# Designing a nanobody against a putative peroxiredoxin/glutaredoxin

A cysteine, flanked by glycine and glutamine, sits in a loop beside leucine-bearing helices on the target, a putative bacterial peroxiredoxin/glutaredoxin family protein. All structures and binding changes described here come from computation, not measurement.

Target: MFHSQEGKRVPQVIFHTRQDDQWVDVSTDELFSHKTVIVFSLPGAFTPTCSSSHLPRYNELAGLFAQQGVDSIVCLSVNDAFVMNARKADQHADHIQFIPDGNGEFTRGMGMLVEKAALGFGTRSWRYSMLVRDGVVEKMFIEPDKSGDPFEVSDADTMLCYLAPGCQVQASVSLFTKPGCPFCARAKQMLVERGMPFEEILLGKDATSVSLRAVTGRATVPQVFIGGKHIGGSEELAAFLEQT

Starting nanobody: QVQLVESGGGSVQAGGSLRLSCVASGDTLSIYTMGWFRQAPGKEREGVAALVVSLRIIYYADSVKGRFTVSLDNAKNTVYLQMNSLKPEDTALYYCAALTPEGKRPLRPESYDYWGQGTQVTVSA

Predicted structure:
């Protein structure tokens, strides 16, 4: 069970970073004093979830975070400085500051250390994000304590909508259709009724039946994707929308 | 070089619905944010809703949250404002606007570069 550090000061530590082929120590005071800082912490700098989901969206939304008064966005991981530098270069994450917590001192102080020895990782960080104002934790989003490396609450969209309460994130919706298809018309109607924008991929114009079969394994339309996940046809969409 | 044309305004009774449309033309690939604004007589123009197009982030004013929905049809270069549960205080001239540079506040009228001519919405008690 992980305990939130909301209302408390961040741990006072020194990070050993590598900048321009030199060792450069960076203190928590340098990172956090008189600043509004987002921190997101990763189990490993190169794990699939970190690479494809967590980090890219924080970098993508950096301009919107700045509009909310965020001074910097820090990616923190229990990895050495060389791993973190390689990660930054690999991702072209120009808006993110990468901080190696190689000895796990900051992560221990946050109560977020976990043992990943079964995977050969040793001790790593649990996945979380937080908003820190002048060194004091205002809000933490700690992933639920369950297996499978959950990614449910520490994402950039959740953080942005905390900072800007009028904000909403619309799910990415795509559907394959063809002209004169009643089930396609029904699917579109359901999405319109829910105010959910969608991209229509029209067979014969935007794609072919070969593409449909390759992507979905199906020969029929509609085929609906929400957030990159294949939902199915119009009946599956109706069931999905009733659960939400 | 962006042109915006609104449509869909009209008169409805309180509790009714209207769907506004805004068709964008010209250099539409340069558009970063599409916004809806309104101006009642004697009042300043205020932000209603805005969609940061590529990021799929929508901002709603508190006064319309839960009642109004923004959507986009990329194929038609058209943004919609679905207005449900309309109230007399929603009566205003509604404008579509486009913002090309990043880093601007999405519900502030002074942030926007291009404006439509507006469409009137009148909600009777």
């Amino acid at each position: 069970m992980f305990h939130s550090q909301e209302g408390k000061r961040v741990p006072q530590v020194i990070f050993h970073t590598r900048q321009d082929d030199q060792w450069v120590d960076v203190s928590t005071d340098e990172l956090f004093s008189h600043k509004t800082v987002i921190v997101f912490s990763l189990p490993g700098a190169f794990t699939p979830t970190c690479s494809s989901s967590h980090l890219p969206r924080y970098n993508e939304l950096a301009g919107l975070f700045a509009q909310q008064g965020v001074d910097s966005i820090v990616c923190l991981s229990v990895n050495d400085a060389f791993v973190m530098n390689a990660r930054k270069a690999d991702q072209h994450a120009d808006h993110i500051q990468f901080i190696p917590d190689g000895n796990g001192e900051f992560t221990r102080g946050m109560g977020m250390l976990v043992e990943k020895a079964a995977l050969g990782f040793g001790t790593r960080s649990w996945r979380y994000s937080m908003l820190v104002r002048d060194g004091v934790v205002e809000k933490m989003f700690i992933e639920p304590d369950k297996s499978g490396d959950p990614f449910e609450v520490s994402d950039a969209d959740t953080m942005l909508c905390y900072l800007a309460p009028g904000c909403q994130v619309q799910a990415s919706v795509s559907l394959f259709t063809k002209p004169g298809c009643p089930f396609c018309a029904r699917a579109k109607q359901m999405l319109v009724e829910r105010g959910m924008p969608f991209e229509e991929i029209l067979l014969g114009k935007d794609a072919t039946s070969v593409s449909l079969r390759a992507v979905t394994g199906r020969a029929t339309v509609p085929q609906v994707f929400i957030g990159g996940k294949h939902i199915g046809g119009s009946e599956e969409l109706a069931a999905f929308l009733e659960q939400t | 070089q962006v042109q915006l044309v609104e449509s869909g305004g009209g008169s409805v009774q309180a509790g009714g619905s209207l769907r506004l449309s805004c068709v964008a033309s010209g250099d539409t690939l340069s558009i970063y944010t599409m916004g809806w604004f309104r101006q009642a007589p004697g009042k300043e123009r205020e932000g209603v809703a805005a969609l940061v197009v590529s990021l799929r982030i929508i901002y709603y004013a508190d006064s319309v949250k839960g009642r109004f929905t923004v959507s986009l049809d990329n194929a038609k270069n058209t943004v919609y404002l679905q207005m449900n549960s309309l109230k007399p205080e929603d009566t205003a001239l509604y404008y579509c606007a486009a913002l090309t540079p990043e880093g601007k506040r999405p519900l502030r009228p002074e942030s926007y570069d291009y404006w439509g001519q507006g469409t009137q919405v009148t909600v009777s008690a």

Numbering runs sequentially along each chain, without an antibody scheme. Target residues are marked as such; all others are the nanobody's. Each step modifies the current lead, the best design so far, and is compared with it.

## Step 1: L55M, R56L, I57V

Q: In CDR2, Leu55 contacts target Arg57, Glu60, Leu61 and Leu64; Arg56 contacts target Gln170 and Ser172; Ile57 contacts target Leu64, Leu160 and Val169. Does this variant send predicted binding up, down or nowhere?

A: Far down. No reliable pose emerges. Hydrophobic fit may suffer, but the substitutions cannot be judged separately.

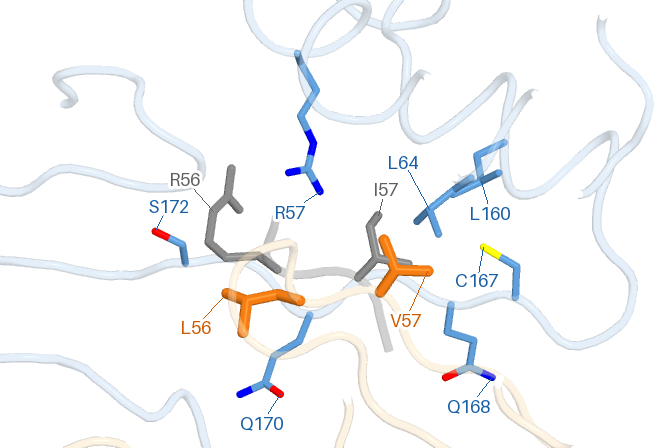
I57V and R56L near target Arg57, Leu64 and Leu160, with old side chains gray, new ones orange and target residues blue. Throughout, dashed lines are the polar contacts of just the one model drawn; some don't hold up in repeat predictions, and the text doesn't count them.

## Step 2: G103K

Q: Gly103, in CDR3, grazes target Gln67. What happens to binding with lysine here?

A: It likely falls sharply. Lys103 makes a backbone hydrogen bond to target Gln67, and Arg56 leaves the like-charged target Arg57. Neither change explains the loss.

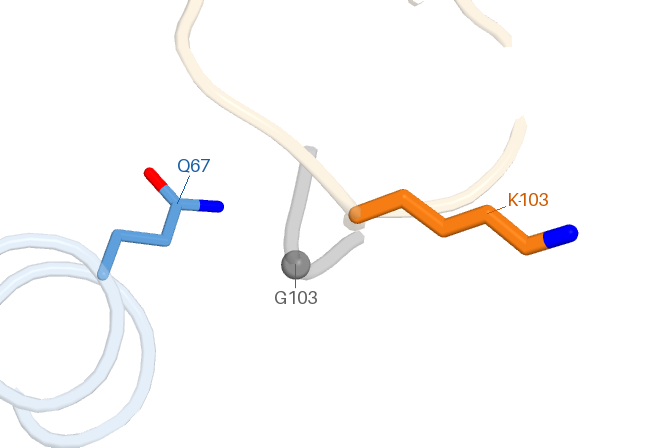
G103K beside target Gln67, with the old binder overlaid on the new pose.

## Step 3: Y59D

Q: Tyr59, in CDR2, rests against target Cys167. If I introduce Y59D, does predicted binding go down?

A: Yes, steeply, and the placement becomes uncertain. A small, charged aspartate probably cannot replace the ring's packing.

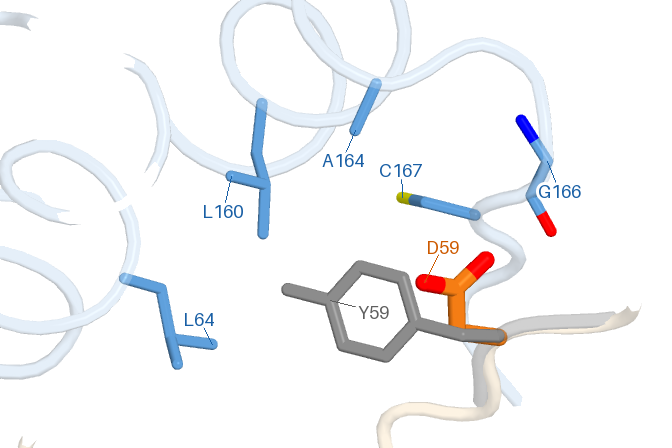
Y59D, overlaid on the earlier pose, near target Gly166 and Cys167.

## Step 4: I57L

Q: Ile57 nestles among target Leu64, Leu160 and Val169. Is predicted binding enhanced by I57L?

A: No, greatly diminished, with no dependable pose. Leucine is similarly hydrophobic but branches farther from the backbone, so shape probably matters here.

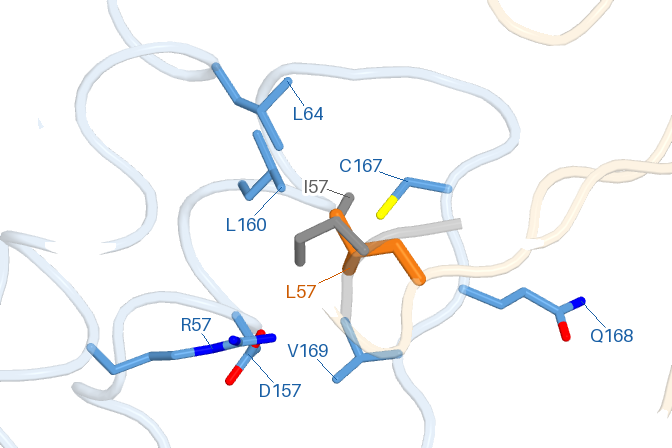
I57L near target Leu64, Leu160 and Val169.

## Step 5: I58Y

Q: Ile58, in CDR2, pairs backbones with target Gln168 and leans on target Gln170. Is predicted binding preserved with I58Y?

A: Preserved and improved, making this the current lead. Tyr58 keeps both contacts and reaches target Pro197. Tyr60 gains a hydrogen bond to target Gln170 as Arg56 loses its own and withdraws from target Arg57. Ile57 trades target Val169 for Leu61, and Tyr59 meets target Gly166. The broad ring seems to reseat CDR2 favorably.

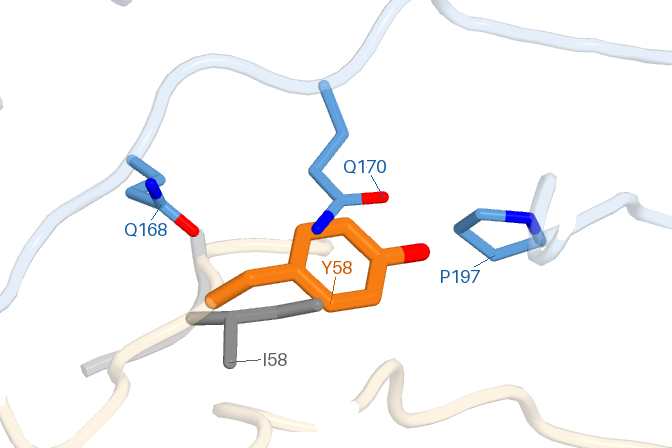
I58Y with target Gln168, Gln170 and Pro197.

## Step 6: L55V, L99A

Q: Leu55 hydrogen-bonds through its backbone to target Arg57 and touches target Glu60, Leu61 and Leu64. Leu99, in CDR3, has no lasting target contact. What happens to predicted binding if we shrink both?

A: It improves, and both substitutions carry forward. Val55 keeps all but the target Leu64 contact, Ala99 stays off the target, and framework Val70 gains a backbone hydrogen bond to target Gln170. Smaller side chains may help the nanobody settle, though either could be responsible.

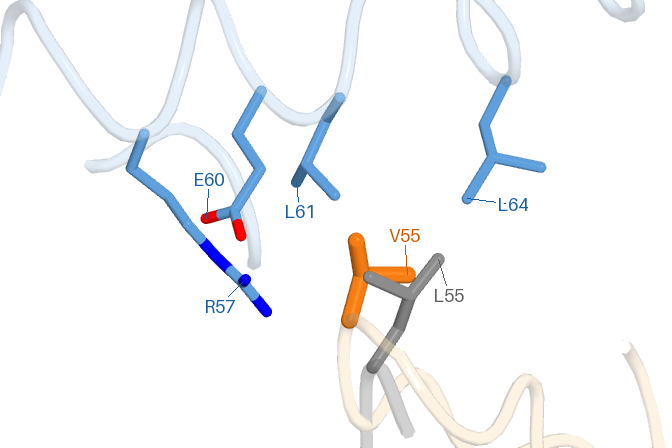
L55V with target Arg57, Glu60, Leu61 and Leu64.

## Step 7: V55Q, R56Q, Y59L

Q: Val55 contacts target Arg57, Glu60 and Leu61; Arg56 brushes target Arg57; Tyr59 covers target Gly166 and Cys167. Is predicted binding up, down or flat in this variant?

A: Far down, with no trustworthy pose. Added polarity at 55 or the missing ring at 59 could contribute.

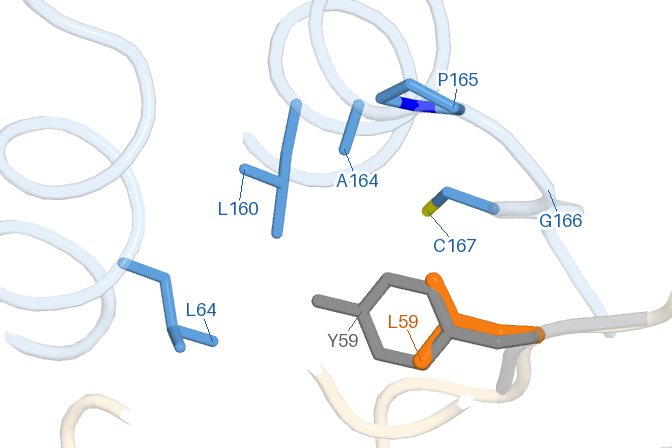
Y59L, overlaid on the earlier pose, near target Gly166 and Cys167.

## Step 8: S54P, R56F, Y59R

Q: In CDR2, Ser54 and Arg56 only skim target Glu60 and Arg57, respectively, while Tyr59 lies on target Gly166 and Cys167. What happens to binding in this variant?

A: It likely drops a long way, and no convincing complex forms. Proline may strain the loop, or arginine may pack poorly where the ring sat.

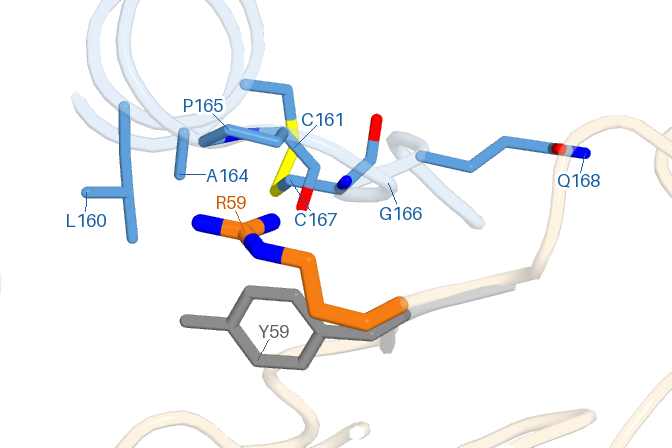
Y59R, overlaid on the earlier pose, near target Leu160, Gly166 and Cys167.

## Step 9: V52I, G103I, R105D

Q: Val52 (CDR2) and Arg105 (CDR3) make no persistent target contact, and Gly103 grazes target Gln67. If I introduce these substitutions, does predicted binding go down?

A: No, it goes up, giving a new current lead. Ile52 reaches target Leu64, and Lys104 packs against target Gln67. Ile103 still only grazes that glutamine, and Asp105 stays clear. Extra hydrophobic packing plausibly helps, but no substitution is isolated.

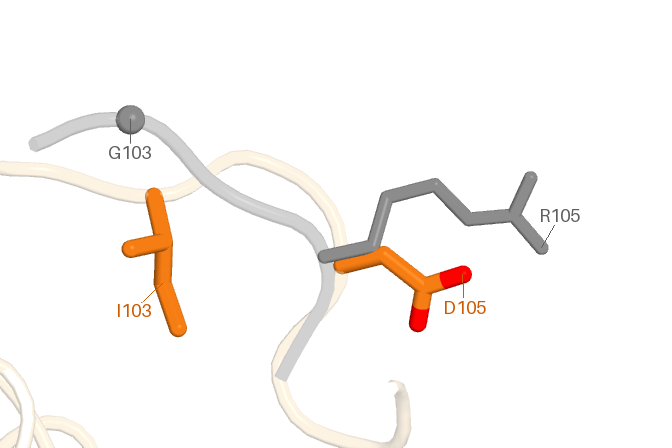
G103I and R105D, with the old binder overlaid on the new pose and no target residue near enough to draw.

## Step 10: V55Y, R56N, Y59V

Q: Val55 contacts target Arg57, Glu60 and Leu61; Arg56 now forms a salt bridge with target Glu199; Tyr59 covers target Gly166 and Cys167. Is predicted binding enhanced by this variant?

A: No, much diminished. Tyr55 adds target Leu64, but Ile57 loses it. The salt bridge disappears, Val59 misses target Cys167, and Lys104 slips off target Gln67. These losses probably outweigh the gain.

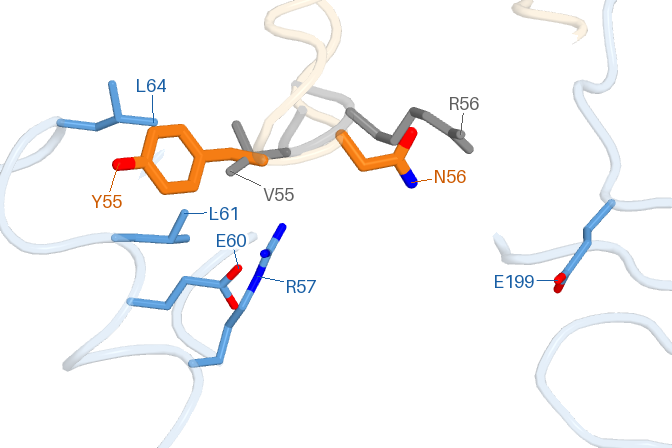
V55Y and R56N with target Arg57, Leu64 and Glu199.

## Step 11: Y58I, K104R

Q: Tyr58 contacts target Gln168 and Gln170, and Lys104 rests on target Gln67. Is predicted binding preserved in this variant?

A: No, it is heavily reduced. Ile58 keeps those contacts, but Arg104 hardly reaches target Gln67. Tyr59 and Lys65 leave target Gly166, Tyr60 loses its hydrogen bond to target Gln170, and Arg56 bonds there instead, nearing target Arg57. CDR2 appears to slide back toward its starting arrangement.

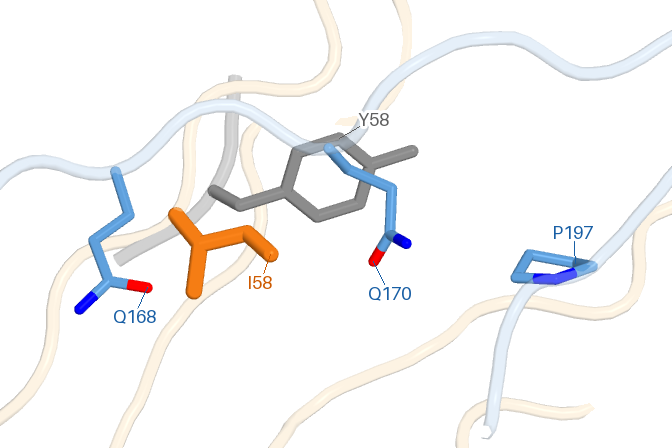
Y58I beside target Gln168, Gln170 and Pro197.

## Step 12: I57L, Y58I

Q: Ile57 sits among target Leu61, Leu64 and Leu160, and Tyr58 runs along target Gln168 and Gln170. What happens to predicted binding if we go with both substitutions?

A: It gets much weaker, and the pose is unresolved. This echoes I57L alone, though losing the ring may contribute.

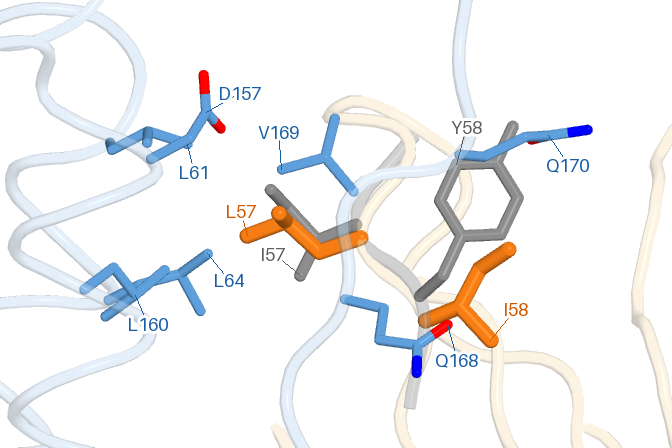
I57L and Y58I near target Leu64, Leu160 and Gln170.

## Step 13: Y58T

Q: Tyr58 pairs backbones with target Gln168 and lies against target Gln170. Does Y58T leave predicted binding up, down or flat?

A: Far down, with no credible pose. Threonine retains a hydroxyl but probably offers too little packing surface.

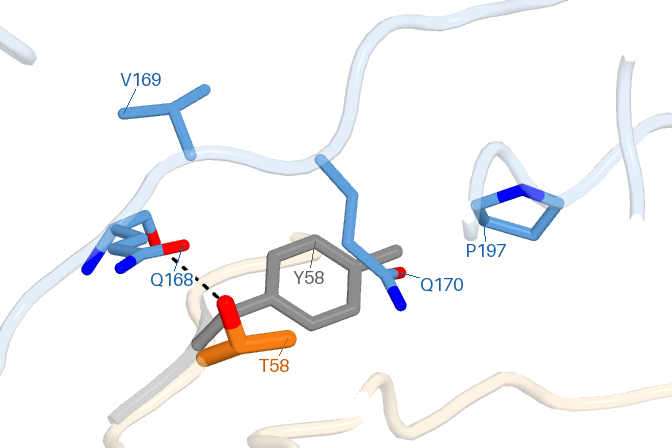
Y58T near target Gln168, Gln170 and Pro197.

## Step 14: Y32N, R56G, I57P

Q: Tyr32, in CDR1, brushes target Leu64 and Gln67; Arg56 pairs with target Glu199; Ile57 meets target Leu61, Leu64 and Leu160. What happens to binding in this variant?

A: It likely plunges, and the nanobody has no clear placement. Flexible glycine beside rigid proline may distort CDR2, besides removing its salt bridge.

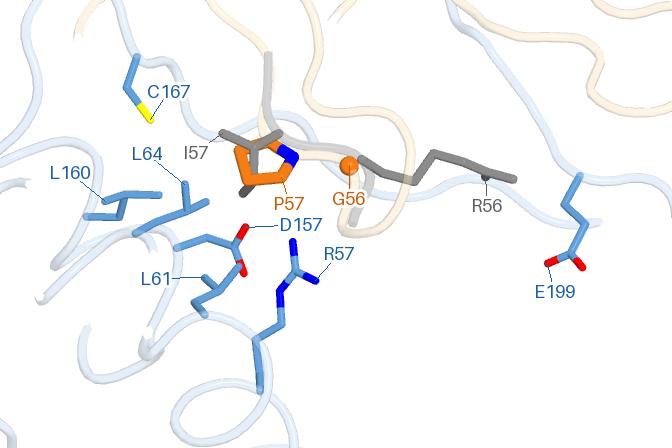
I57P and R56G near target Leu64, Leu160 and Glu199.

## Step 15: V55L, Y58V, Y59F

Q: Val55 contacts target Arg57, Glu60 and Leu61; Tyr58, target Gln168 and Gln170; Tyr59, target Gly166 and Cys167. If I introduce these substitutions, does predicted binding go down?

A: Yes, sharply. Leu55 regains target Leu64, but Ile57 loses target Leu61, and Phe59 and Lys65 miss target Gly166. Arg56 nears target Arg57 and replaces Tyr60 in hydrogen-bonding to target Gln170. The resemblance to step 11 suggests that Y58V contributes.

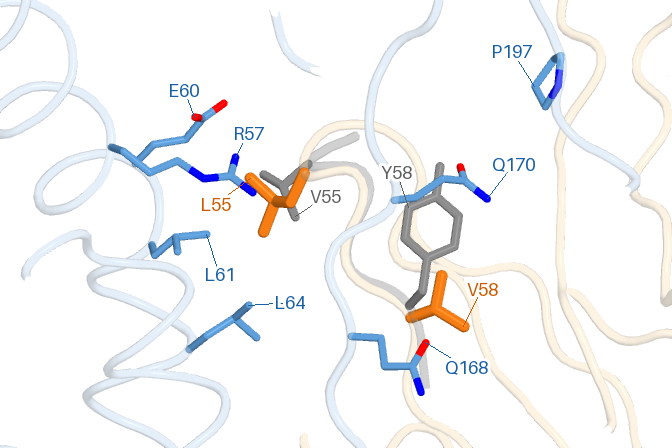
V55L and Y58V with target Leu61, Leu64 and Gln170.

## Step 16: Y58I

Q: Tyr58 contacts target Gln168 and Gln170. Is predicted binding enhanced by Y58I alone?

A: No, greatly diminished. Ile58 keeps both contacts, yet Ile57 loses target Leu61, Tyr59 loses target Gly166, and the hydrogen bond to target Gln170 passes from Tyr60 to Arg56. Tyrosine therefore seems to work by positioning its neighbors.

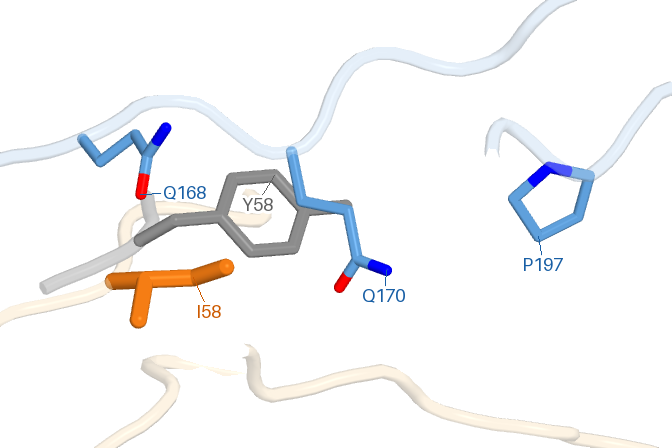
Y58I with target Gln168, Gln170 and Pro197.

## Step 17: I52R, I103L

Q: Ile52 rests on target Leu64, and Ile103 skims target Gln67. Is predicted binding preserved in this variant?

A: No, it is severely reduced, with no reliable pose. A charge against leucine is a plausible cause, though I103L may share responsibility.

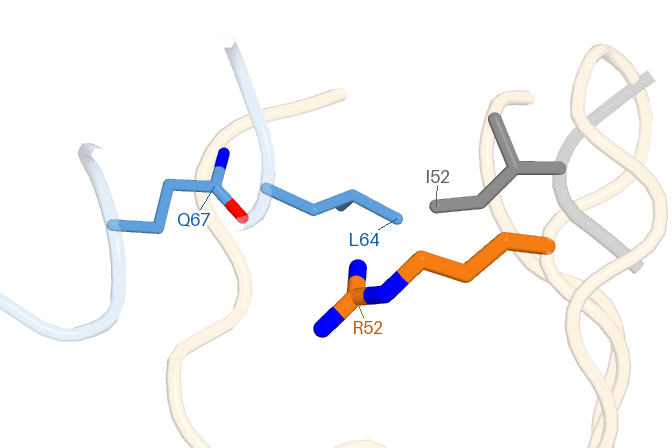
I52R near target Leu64 and Gln67.

## The overall best design

The design from step 9 carries V52I, L55V, I58Y, L99A, G103I and R105D. It is predicted to bind far better than the start, with a confidently modelled interface.

Final nanobody: QVQLVESGGGSVQAGGSLRLSCVASGDTLSIYTMGWFRQAPGKEREGVAALIVSVRIYYYADSVKGRFTVSLDNAKNTVYLQMNSLKPEDTALYYCAAATPEIKDPLRPESYDYWGQGTQVTVSA

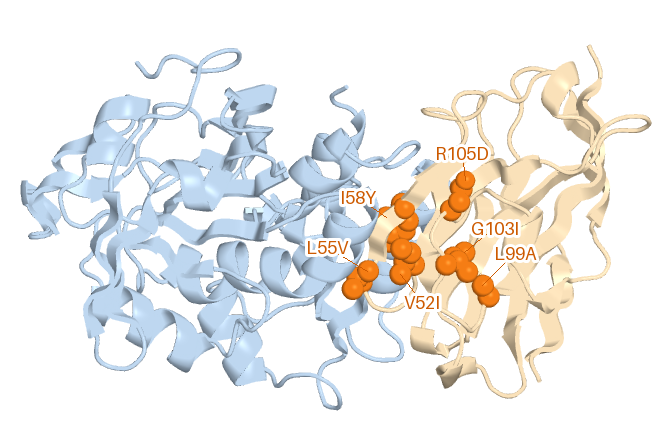
The final complex, with the target pale blue, the binder pale orange and the changed side chains as orange spheres.

## What this target wants

The predictions favor an interface carried by CDR2. Ile52, Val55 and Ile57 supply branched hydrophobic side chains to the patch formed by target Leu61, Leu64 and Leu160. Tyr58, Tyr59 and framework Tyr60 follow the target loop from Gly166 to Gln170, combining backbone hydrogen bonds with broad packing surfaces. At the edges, Arg56 pairs with target Glu199 and Lys104 rests on target Gln67.

The clearest predicted preferences, each tested alone, are tyrosine over isoleucine or threonine at 58, isoleucine over leucine at 57, tyrosine over aspartate at 59, and glycine over lysine at 103. Grouped substitutions argue more tentatively against charge at 52, long or bulky side chains at 55, proline in CDR2, and replacing Arg56.